# Side-chain requirements of a nanobody against a HicB family antitoxin

The target is a HicB family antitoxin from a Salinicoccus toxin-antitoxin system.

Target sequence: MKTIDEYMKFNYRMTVVPKKDFDASEYFVAYFEELEGLEGVGDTFLDAIEDLNVAKEIWFEKMIDNGFEISLPRNYEEQKPVKITYRIPVSLNREIEDYMKREGVSKNQAINLLVSQSLQKQKH

Starting nanobody, numbered sequentially: QVQLVESGGGLVQVGGSLRLSCVVSGSIRFLFLMGWYRQAPGKRREMVADIMYSGIPFYAGSVKGRFTISRDNAKKTSYLQMNNVKPEDTGVYYCRLRGSGDYWGQGTQVTVSS

A model of the two together, with the target as the first chain:
Amino acid sequence: MKTIDEYMKFNYRMTVVPKKDFDASEYFVAYFEELEGLEGVGDTFLDAIEDLNVAKEIWFEKMIDNGFEISLPRNYEEQKPVKITYRIPVSLNREIEDYMKREGVSKNQAINLLVSQSLQKQKH
Amino acid sequence: QVQLVESGGGLVQVGGSLRLSCVVSGSIRFLFLMGWYRQAPGKRREMVADIMYSGIPFYAGSVKGRFTISRDNAKKTSYLQMNNVKPEDTGVYYCRLRGSGDYWGQGTQVTVSS
């Protein structure tokens, strides 16, 4: 079971919709589809979002304390970087390290940038 | 400005039933988590039941299967149906509202007699 702090860092997709109260006054409801029973409410779009953030911590507390399963964001696995093992020729590694120095980036950043640029050049 | 008013407390015989109500008034739109707590003389206040705006309930082990919490969102009211009451259920029952704020009612006395 993850901690409240870990769950609060996840990127759940928020939905905000207008609603009518029982007295016909209008308001907004904010929620996450993955997190049943968690809602925020407000007279404005922003108020509903702020209310949802307050309710979110209480919701996680109750679910964790009572042993309920908590859904991960729908795209959780898609958001994770893919880890690969790659054997790189020595001469190519030198070129990447030279690029790192010129651009002031890490090796991981350099490889991602160079691969992205190369892939973009192949598109029309 | 926000007030929680409990009602329905009183004397009830062992094995009997009692229904508590908590009405929320004041300038508050979202009643995320409504709950009931109780305090027996000389003991700490303990959670009895909670219920989310969506209707998802939570119960203390000592009352599970005997008590039922419910809510009417239109009336801003929560209910605690107490069935098959026992002497250990005696105490002051407090309504609680958690969300954008944390509010308590004044309490209502429940006394279980033989």

Every structure and effect described here is a computed prediction rather than a measurement.

## The aromatic residues of CDR1 and CDR2

The first variant changes the binder's phenylalanine 30 to tyrosine, phenylalanine 32 to aspartate, leucine 33 to phenylalanine and isoleucine 56 to leucine. In the parent sequence, meaning the best design so far, Phe30 rests on target Glu39 and Val41, Phe32 on Leu38, Ala55, Ile58 and Trp59, and Leu33 on Lys62, while Ile56 grazes Met63. By the model's reckoning, the variant binds more weakly and is set aside. Phe33 takes over much of Phe32's patch, but Tyr30 keeps only Val41 and Asp32 approaches target Asp51, where like charges probably repel.

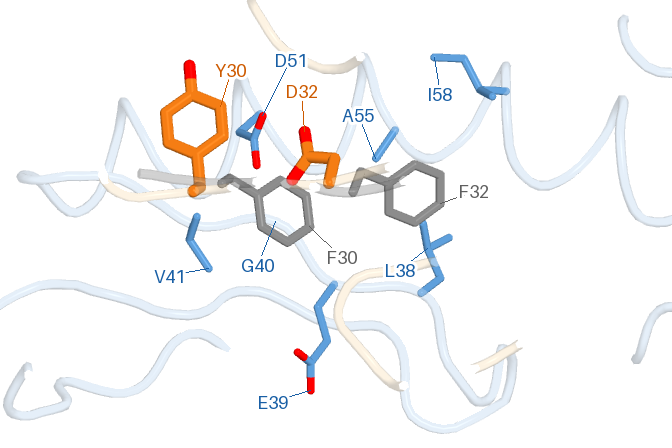
Phenylalanine 32 to aspartate and phenylalanine 30 to tyrosine near target Glu39, Val41 and Asp51, with old side chains gray, new ones orange and target residues blue. Here and below, any dashes link polar atoms that lie close in one sampled model; the text counts only contacts that most of the models share.

The next replacements are phenylalanine 32 to tyrosine, tyrosine 53 to leucine and phenylalanine 58 to lysine. Phe32 covers its hydrophobic patch, Tyr53 has no stable partner, and Phe58 lies against target Lys62, Asn66 and Phe68. Of the two designs, the better predicted binder is the parent sequence. The variant docks differently, with Tyr32 hydrogen-bonded to the backbone of target Gly37 and Lys58 paired with Asp43. These polar contacts apparently cannot repay the lost aromatic packing.

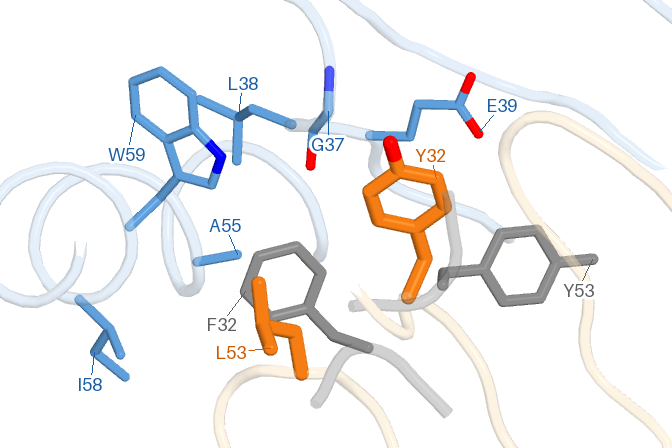
Phenylalanine 32 to tyrosine and tyrosine 53 to leucine, with target Gly37, Leu38, Glu39 and Trp59.

## CDR3 and the contacts around target Lys62

In CDR3, glycine 99 to asparagine accompanies serine 100 to alanine. Gly99 brushes target Val54 and Ile58, and Ser100 hydrogen-bonds to Asp51. With these replacements, predicted binding gets worse. Both new residues only skim target Asp51 and Val54, so the likely cost is a hydrogen bond lost without compensation.

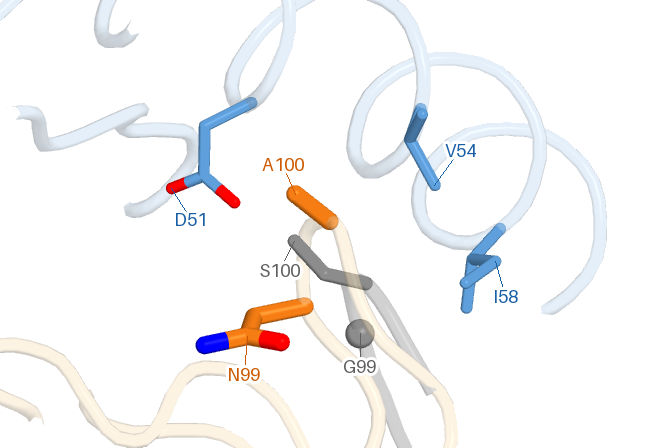
Serine 100 to alanine and glycine 99 to asparagine beside target Asp51, Val54 and Ile58.

Leucine 33 to aspartate and phenylalanine 58 to serine alter two binder residues that lean on target Lys62. The model rates this variant a far weaker binder than the parent sequence and cannot place it reliably. Lysine offers a long hydrocarbon stem as well as a charge, and short polar side chains presumably cover it poorly.

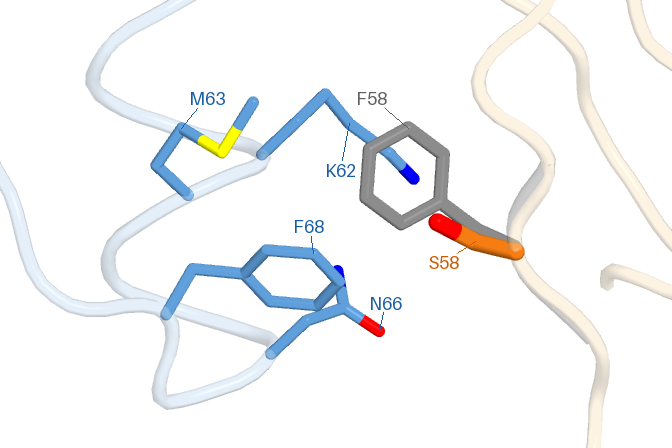
Phenylalanine 58 to serine, laid onto the parent pose, with target Lys62, Met63, Asn66 and Phe68.

Another variant combines aspartate 50 to serine, tyrosine 53 to phenylalanine and phenylalanine 58 to tyrosine. Asp50 forms a salt bridge with target Lys62, which Phe58 also touches, while Tyr53 is unengaged. Between variant and parent sequence, the prediction favors the parent. In a new pose, Phe53 meets target Asp51, Ala55 and Ile58, but Ser50 has no partner and Tyr58 barely reaches Asp43. Releasing Lys62 may outweigh the gain.

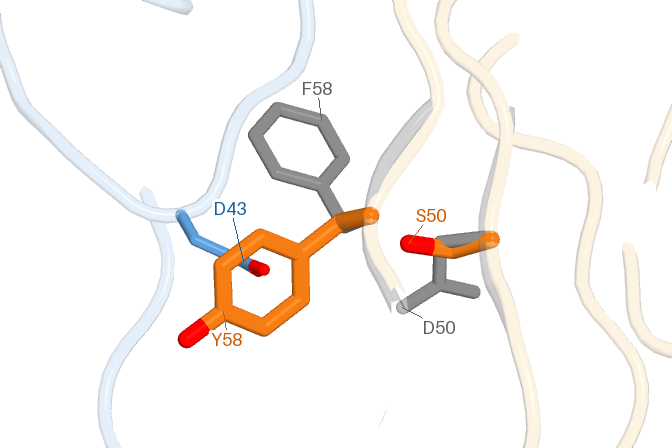
Phenylalanine 58 to tyrosine and aspartate 50 to serine, with the parent laid onto the new pose and target Asp43 drawn.

Phenylalanine 58 to leucine, with glycine 99 to alanine, changes the ring against target Lys62, Asn66 and Phe68 and the glycine near Val54. Here modelled binding gets worse. Leu58 keeps target Lys62 and Phe68 but misses Asn66, and the pose shifts, drawing binder Arg29 off target Tyr27 and Val41. Hydrophobicity alone may not substitute for the ring's shape, although Ala99 could also contribute.

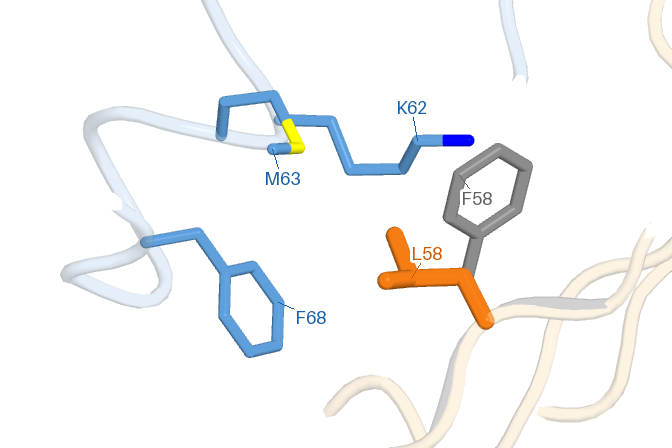
Phenylalanine 58 to leucine, with the parent laid onto the new pose, near target Lys62, Met63 and Phe68.

## The target's strands and acidic residues

Arginine 29 to serine is paired with phenylalanine 32 to asparagine. Arg29 forms salt bridges with target Asp21 and Asp43 and lies on Tyr27 and Val41, while Phe32 occupies the patch around Ala55. By the model's estimate, the variant is a weaker binder than the parent sequence. Its pose is uncertain, perhaps because CDR1 gives up charge pairing and packing together.

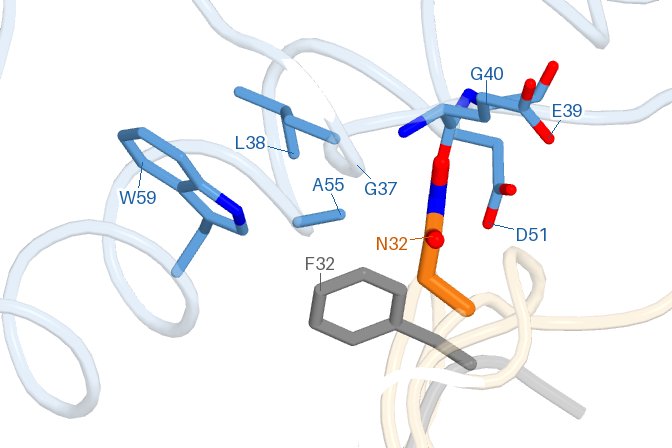
Phenylalanine 32 to asparagine among target Leu38, Asp51, Ala55 and Trp59.

Arginine 29 to serine recurs with phenylalanine 58 to asparagine, affecting contacts with the target's strands and with its Lys62 region. The better binder of the pair is predicted to be the parent sequence. No dependable pose emerges, and the loss cannot be divided between the two sites.

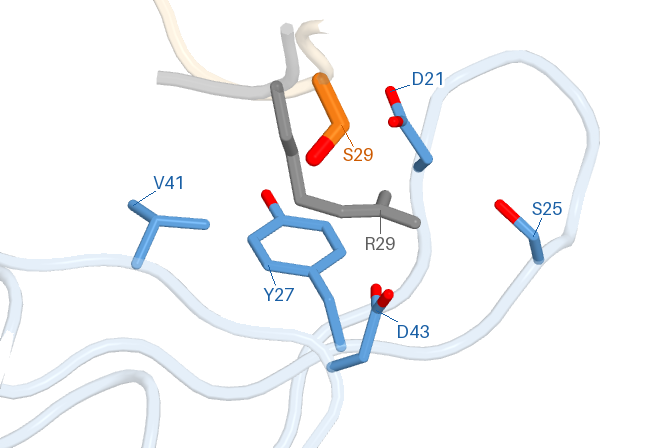
Arginine 29 to serine, laid onto the parent pose, with target Asp21, Tyr27, Val41 and Asp43.

Tyrosine 53 to asparagine and glycine 99 to aspartate replace an unengaged residue and one that just reaches target Val54 and Ile58. Expected binding stays about where it was, and the parent sequence is retained. Asn53 grazes target Gly37 and Glu39. Asp99 approaches the like-charged target Asp51, but binder Ser100 gains a backbone hydrogen bond with that residue, possibly offsetting the repulsion.

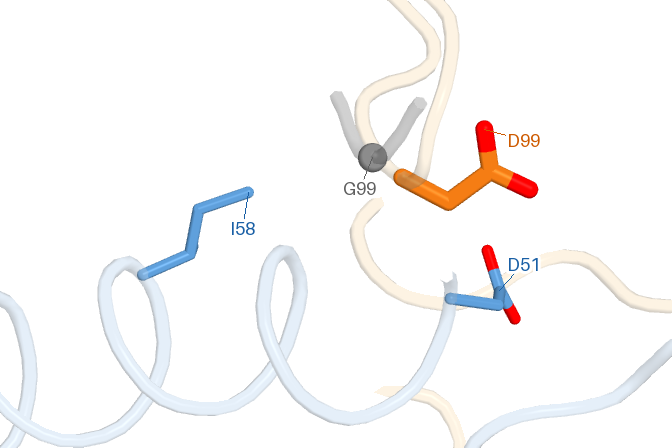
Glycine 99 to aspartate near target Asp51 and Ile58.

The following variant carries phenylalanine 30 to isoleucine, aspartate 50 to glutamate and arginine 98 to leucine. Phe30 contacts target Glu39 and Val41, Asp50 pairs with Lys62, and Arg98 lies on Ile58 while pairing with Glu61. The model judges it a weaker binder than the parent sequence. Glu50 preserves its salt bridge, but Ile30 loses target Glu39 and Leu98 loses Glu61, plausibly a cumulative cost.

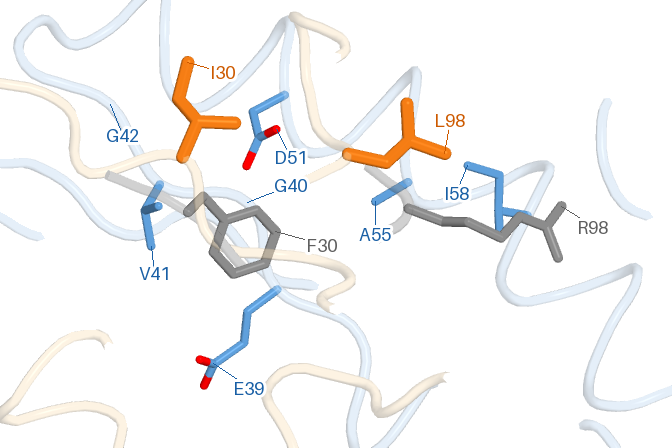
Phenylalanine 30 to isoleucine and arginine 98 to leucine, with target Glu39, Val41 and Ile58.

Arginine 29 to proline, phenylalanine 32 to histidine and arginine 98 to tryptophan together change the ring near target Ala55 and the partners of Asp21, Asp43 and Glu61. Of the two sequences, the parent is the better computed binder. The variant has no well-defined pose. Removing two positive charges facing an acidic surface may contribute, as may proline's backbone constraint.

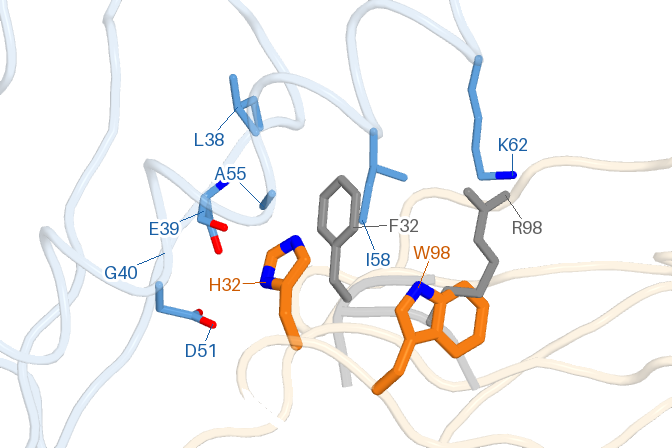
Phenylalanine 32 to histidine and arginine 98 to tryptophan, with target Leu38, Asp51, Ile58 and Lys62.

## The target loop at Glu39 and the neighboring helix

Phenylalanine 30 to leucine, phenylalanine 32 to tyrosine and phenylalanine 58 to asparagine replace the rings on target Val41, Trp59 and Phe68, respectively. For this combination, predicted binding gets far worse. The model settles on no arrangement, so disrupted packing across both loops is only a tentative explanation.

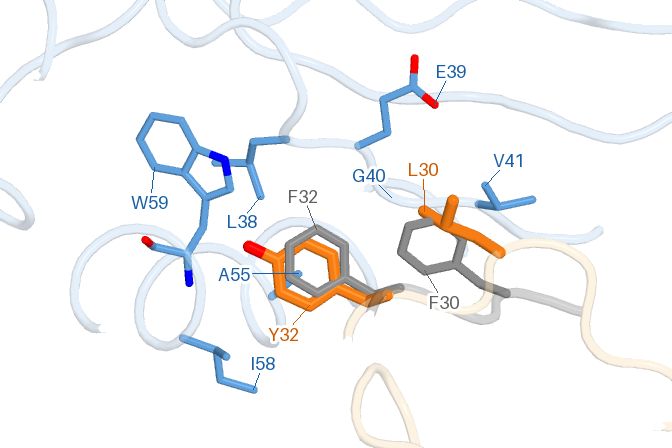
Phenylalanine 32 to tyrosine and phenylalanine 30 to leucine, with target Leu38, Glu39, Val41 and Trp59.

Phenylalanine 30 to lysine, phenylalanine 32 to histidine and glycine 99 to asparagine revisit the contacts with target Glu39 and Val41, the Ala55 patch and, marginally, Val54. By the model's reckoning, this variant is a stronger binder, and it becomes the parent sequence. Lys30 keeps both packing partners and adds a salt bridge to target Glu39. His32 rests on Ala55 and hydrogen-bonds to Asp51, which binder Ser100 releases, while Asn99 remains peripheral. Better complementarity to the target's acids is the likely cause, but His32 and Asn99 have each appeared in a losing variant, and no replacement is isolated.

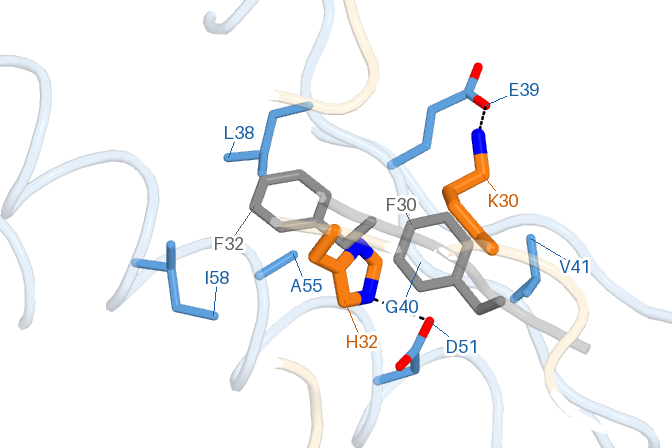
Phenylalanine 32 to histidine and phenylalanine 30 to lysine beside target Glu39, Val41, Asp51 and Ala55.

## The surface around target Ile58 and Trp59

Methionine 52 to phenylalanine and isoleucine 56 to tyrosine modify residues that now touch target Trp59 and Phe68, respectively. Neither design is clearly the better predicted binder, so the parent sequence stands. Phe52 spreads across target Leu38, Ala55 and Trp59, and Tyr56 trades Phe68 for Trp59. The contacts do not explain why this broader packing brings no gain.

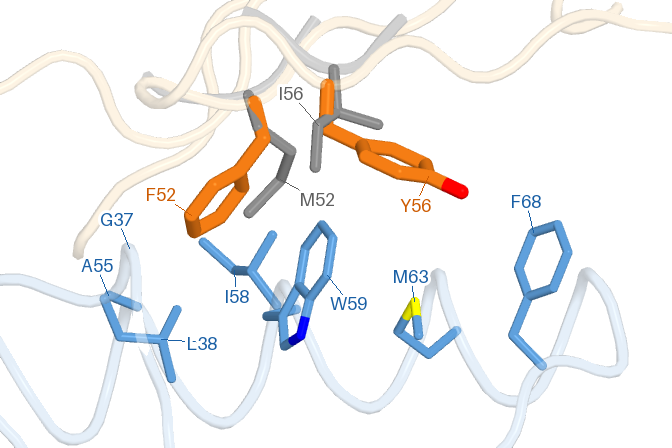
Methionine 52 to phenylalanine and isoleucine 56 to tyrosine around target Leu38, Ala55, Trp59 and Phe68.

Arginine 29 to threonine, leucine 33 to isoleucine and arginine 98 to threonine remove the salt bridges to target Asp21, Asp43 and Glu61 and alter the packing on Ile58 and Lys62. Modelled binding remains about the same, and the variant is not adopted. It docks differently, with none of the three new residues in stable contact. The result therefore says little about the arginines' value in the parent pose.

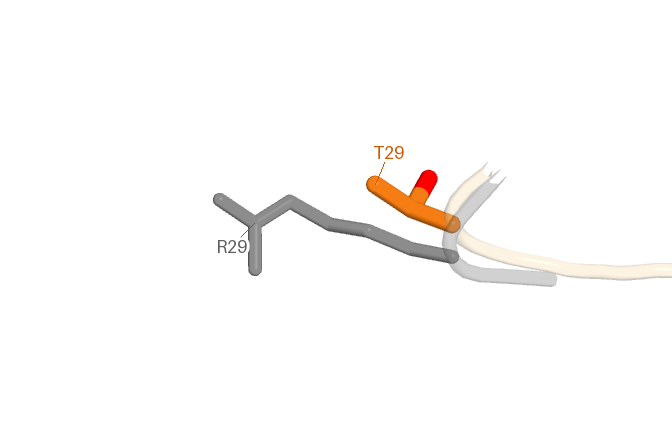
Arginine 29 to threonine, with the parent laid onto the new pose and no target residue close enough to draw.

Methionine 52 to phenylalanine returns with tyrosine 53 to aspartate. Met52 touches target Trp59, and Tyr53 has no steady contact. The model finds the variant a stronger binder, making it the new parent sequence. Phe52 covers target Ile58 and Trp59, binder Ile56 also reaches Trp59, and Asp53 finds no partner. Tighter hydrophobic packing may help, but Phe52 gave no gain alongside Tyr56, so it cannot take sole credit.

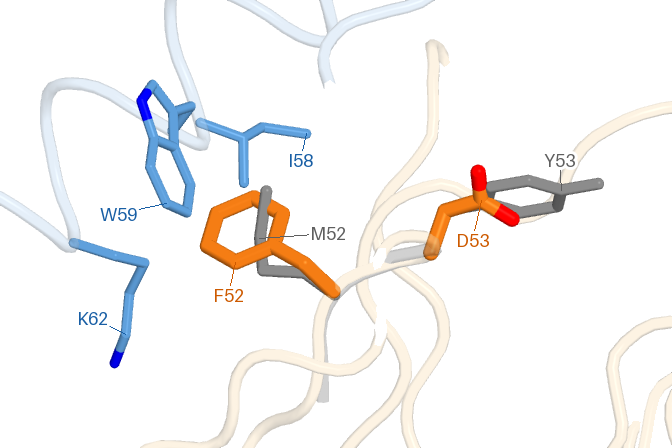
Methionine 52 to phenylalanine and tyrosine 53 to aspartate, with target Ile58, Trp59 and Lys62.

A further variant combines isoleucine 28 to leucine, methionine 34 to leucine, isoleucine 56 to tyrosine and serine 100 to alanine. Ile28 and Met34 lack stable target contacts, Ile56 lies on target Trp59, and Ser100 now only brushes Val54. Of the two, the better predicted binder is the variant, which is carried forward. Tyr56 stays on target Trp59, binder Phe58 gains Met63, and the other replacements add no contacts. Ala100 may be tolerated because serine's hydrogen bond is already gone. The gain could reflect improved packing or subtle changes in loop shape.

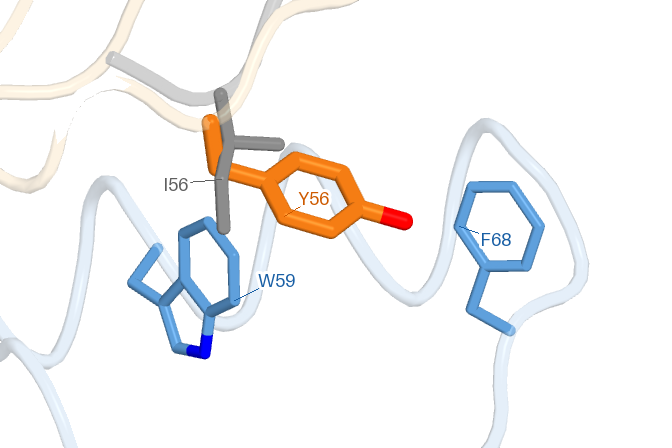
Isoleucine 56 to tyrosine beside target Trp59 and Phe68.

## The interface as a whole

This last variant is the best overall, with a confidently modelled interface and far better predicted binding than the starting nanobody.

Final sequence: QVQLVESGGGLVQVGGSLRLSCVVSGSLRKLHLLGWYRQAPGKRREMVADIFDSGYPFYAGSVKGRFTISRDNAKKTSYLQMNNVKPEDTGVYYCRLRNAGDYWGQGTQVTVSS

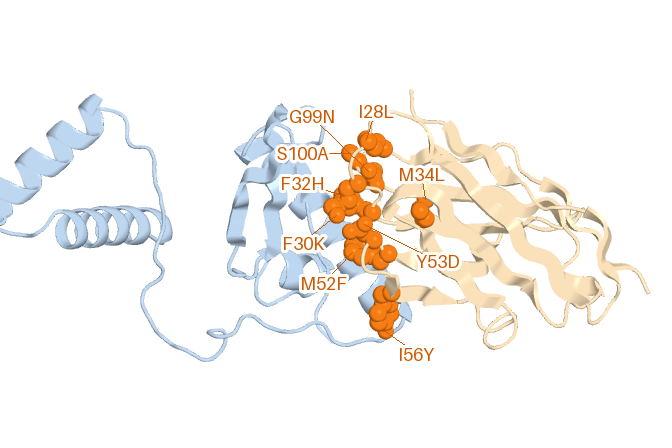
The final complex, with the target pale blue, the binder pale orange and side chains that differ from the start as orange spheres.

The predictions favor a binder that meets the target's acidic residues with positive charges or hydrogen-bond donors. Binder Arg29 pairs with target Asp21 and Asp43, Lys30 with Glu39, His32 with Asp51, and Arg98 with Glu61. The target's hydrophobic helical face suits aromatic and aliphatic groups: binder Phe52 covers Leu38, Ala55, Ile58 and Trp59, Tyr56 adds to Trp59, and Phe58 spans Trp59, Lys62, Met63, Asn66 and Phe68. Target Lys62 takes both a carboxylate, from binder Asp50, and nonpolar cover, from Leu33.

The predictions argue against replacing binder Phe58, since every variant that does so fares worse, though always with other changes present. They also caution against an acid at binder position 32 and against removing salt bridges without compensation. Peripheral positions appear more permissive, and binder Asp53 is tolerated even though it ends up near target Glu39.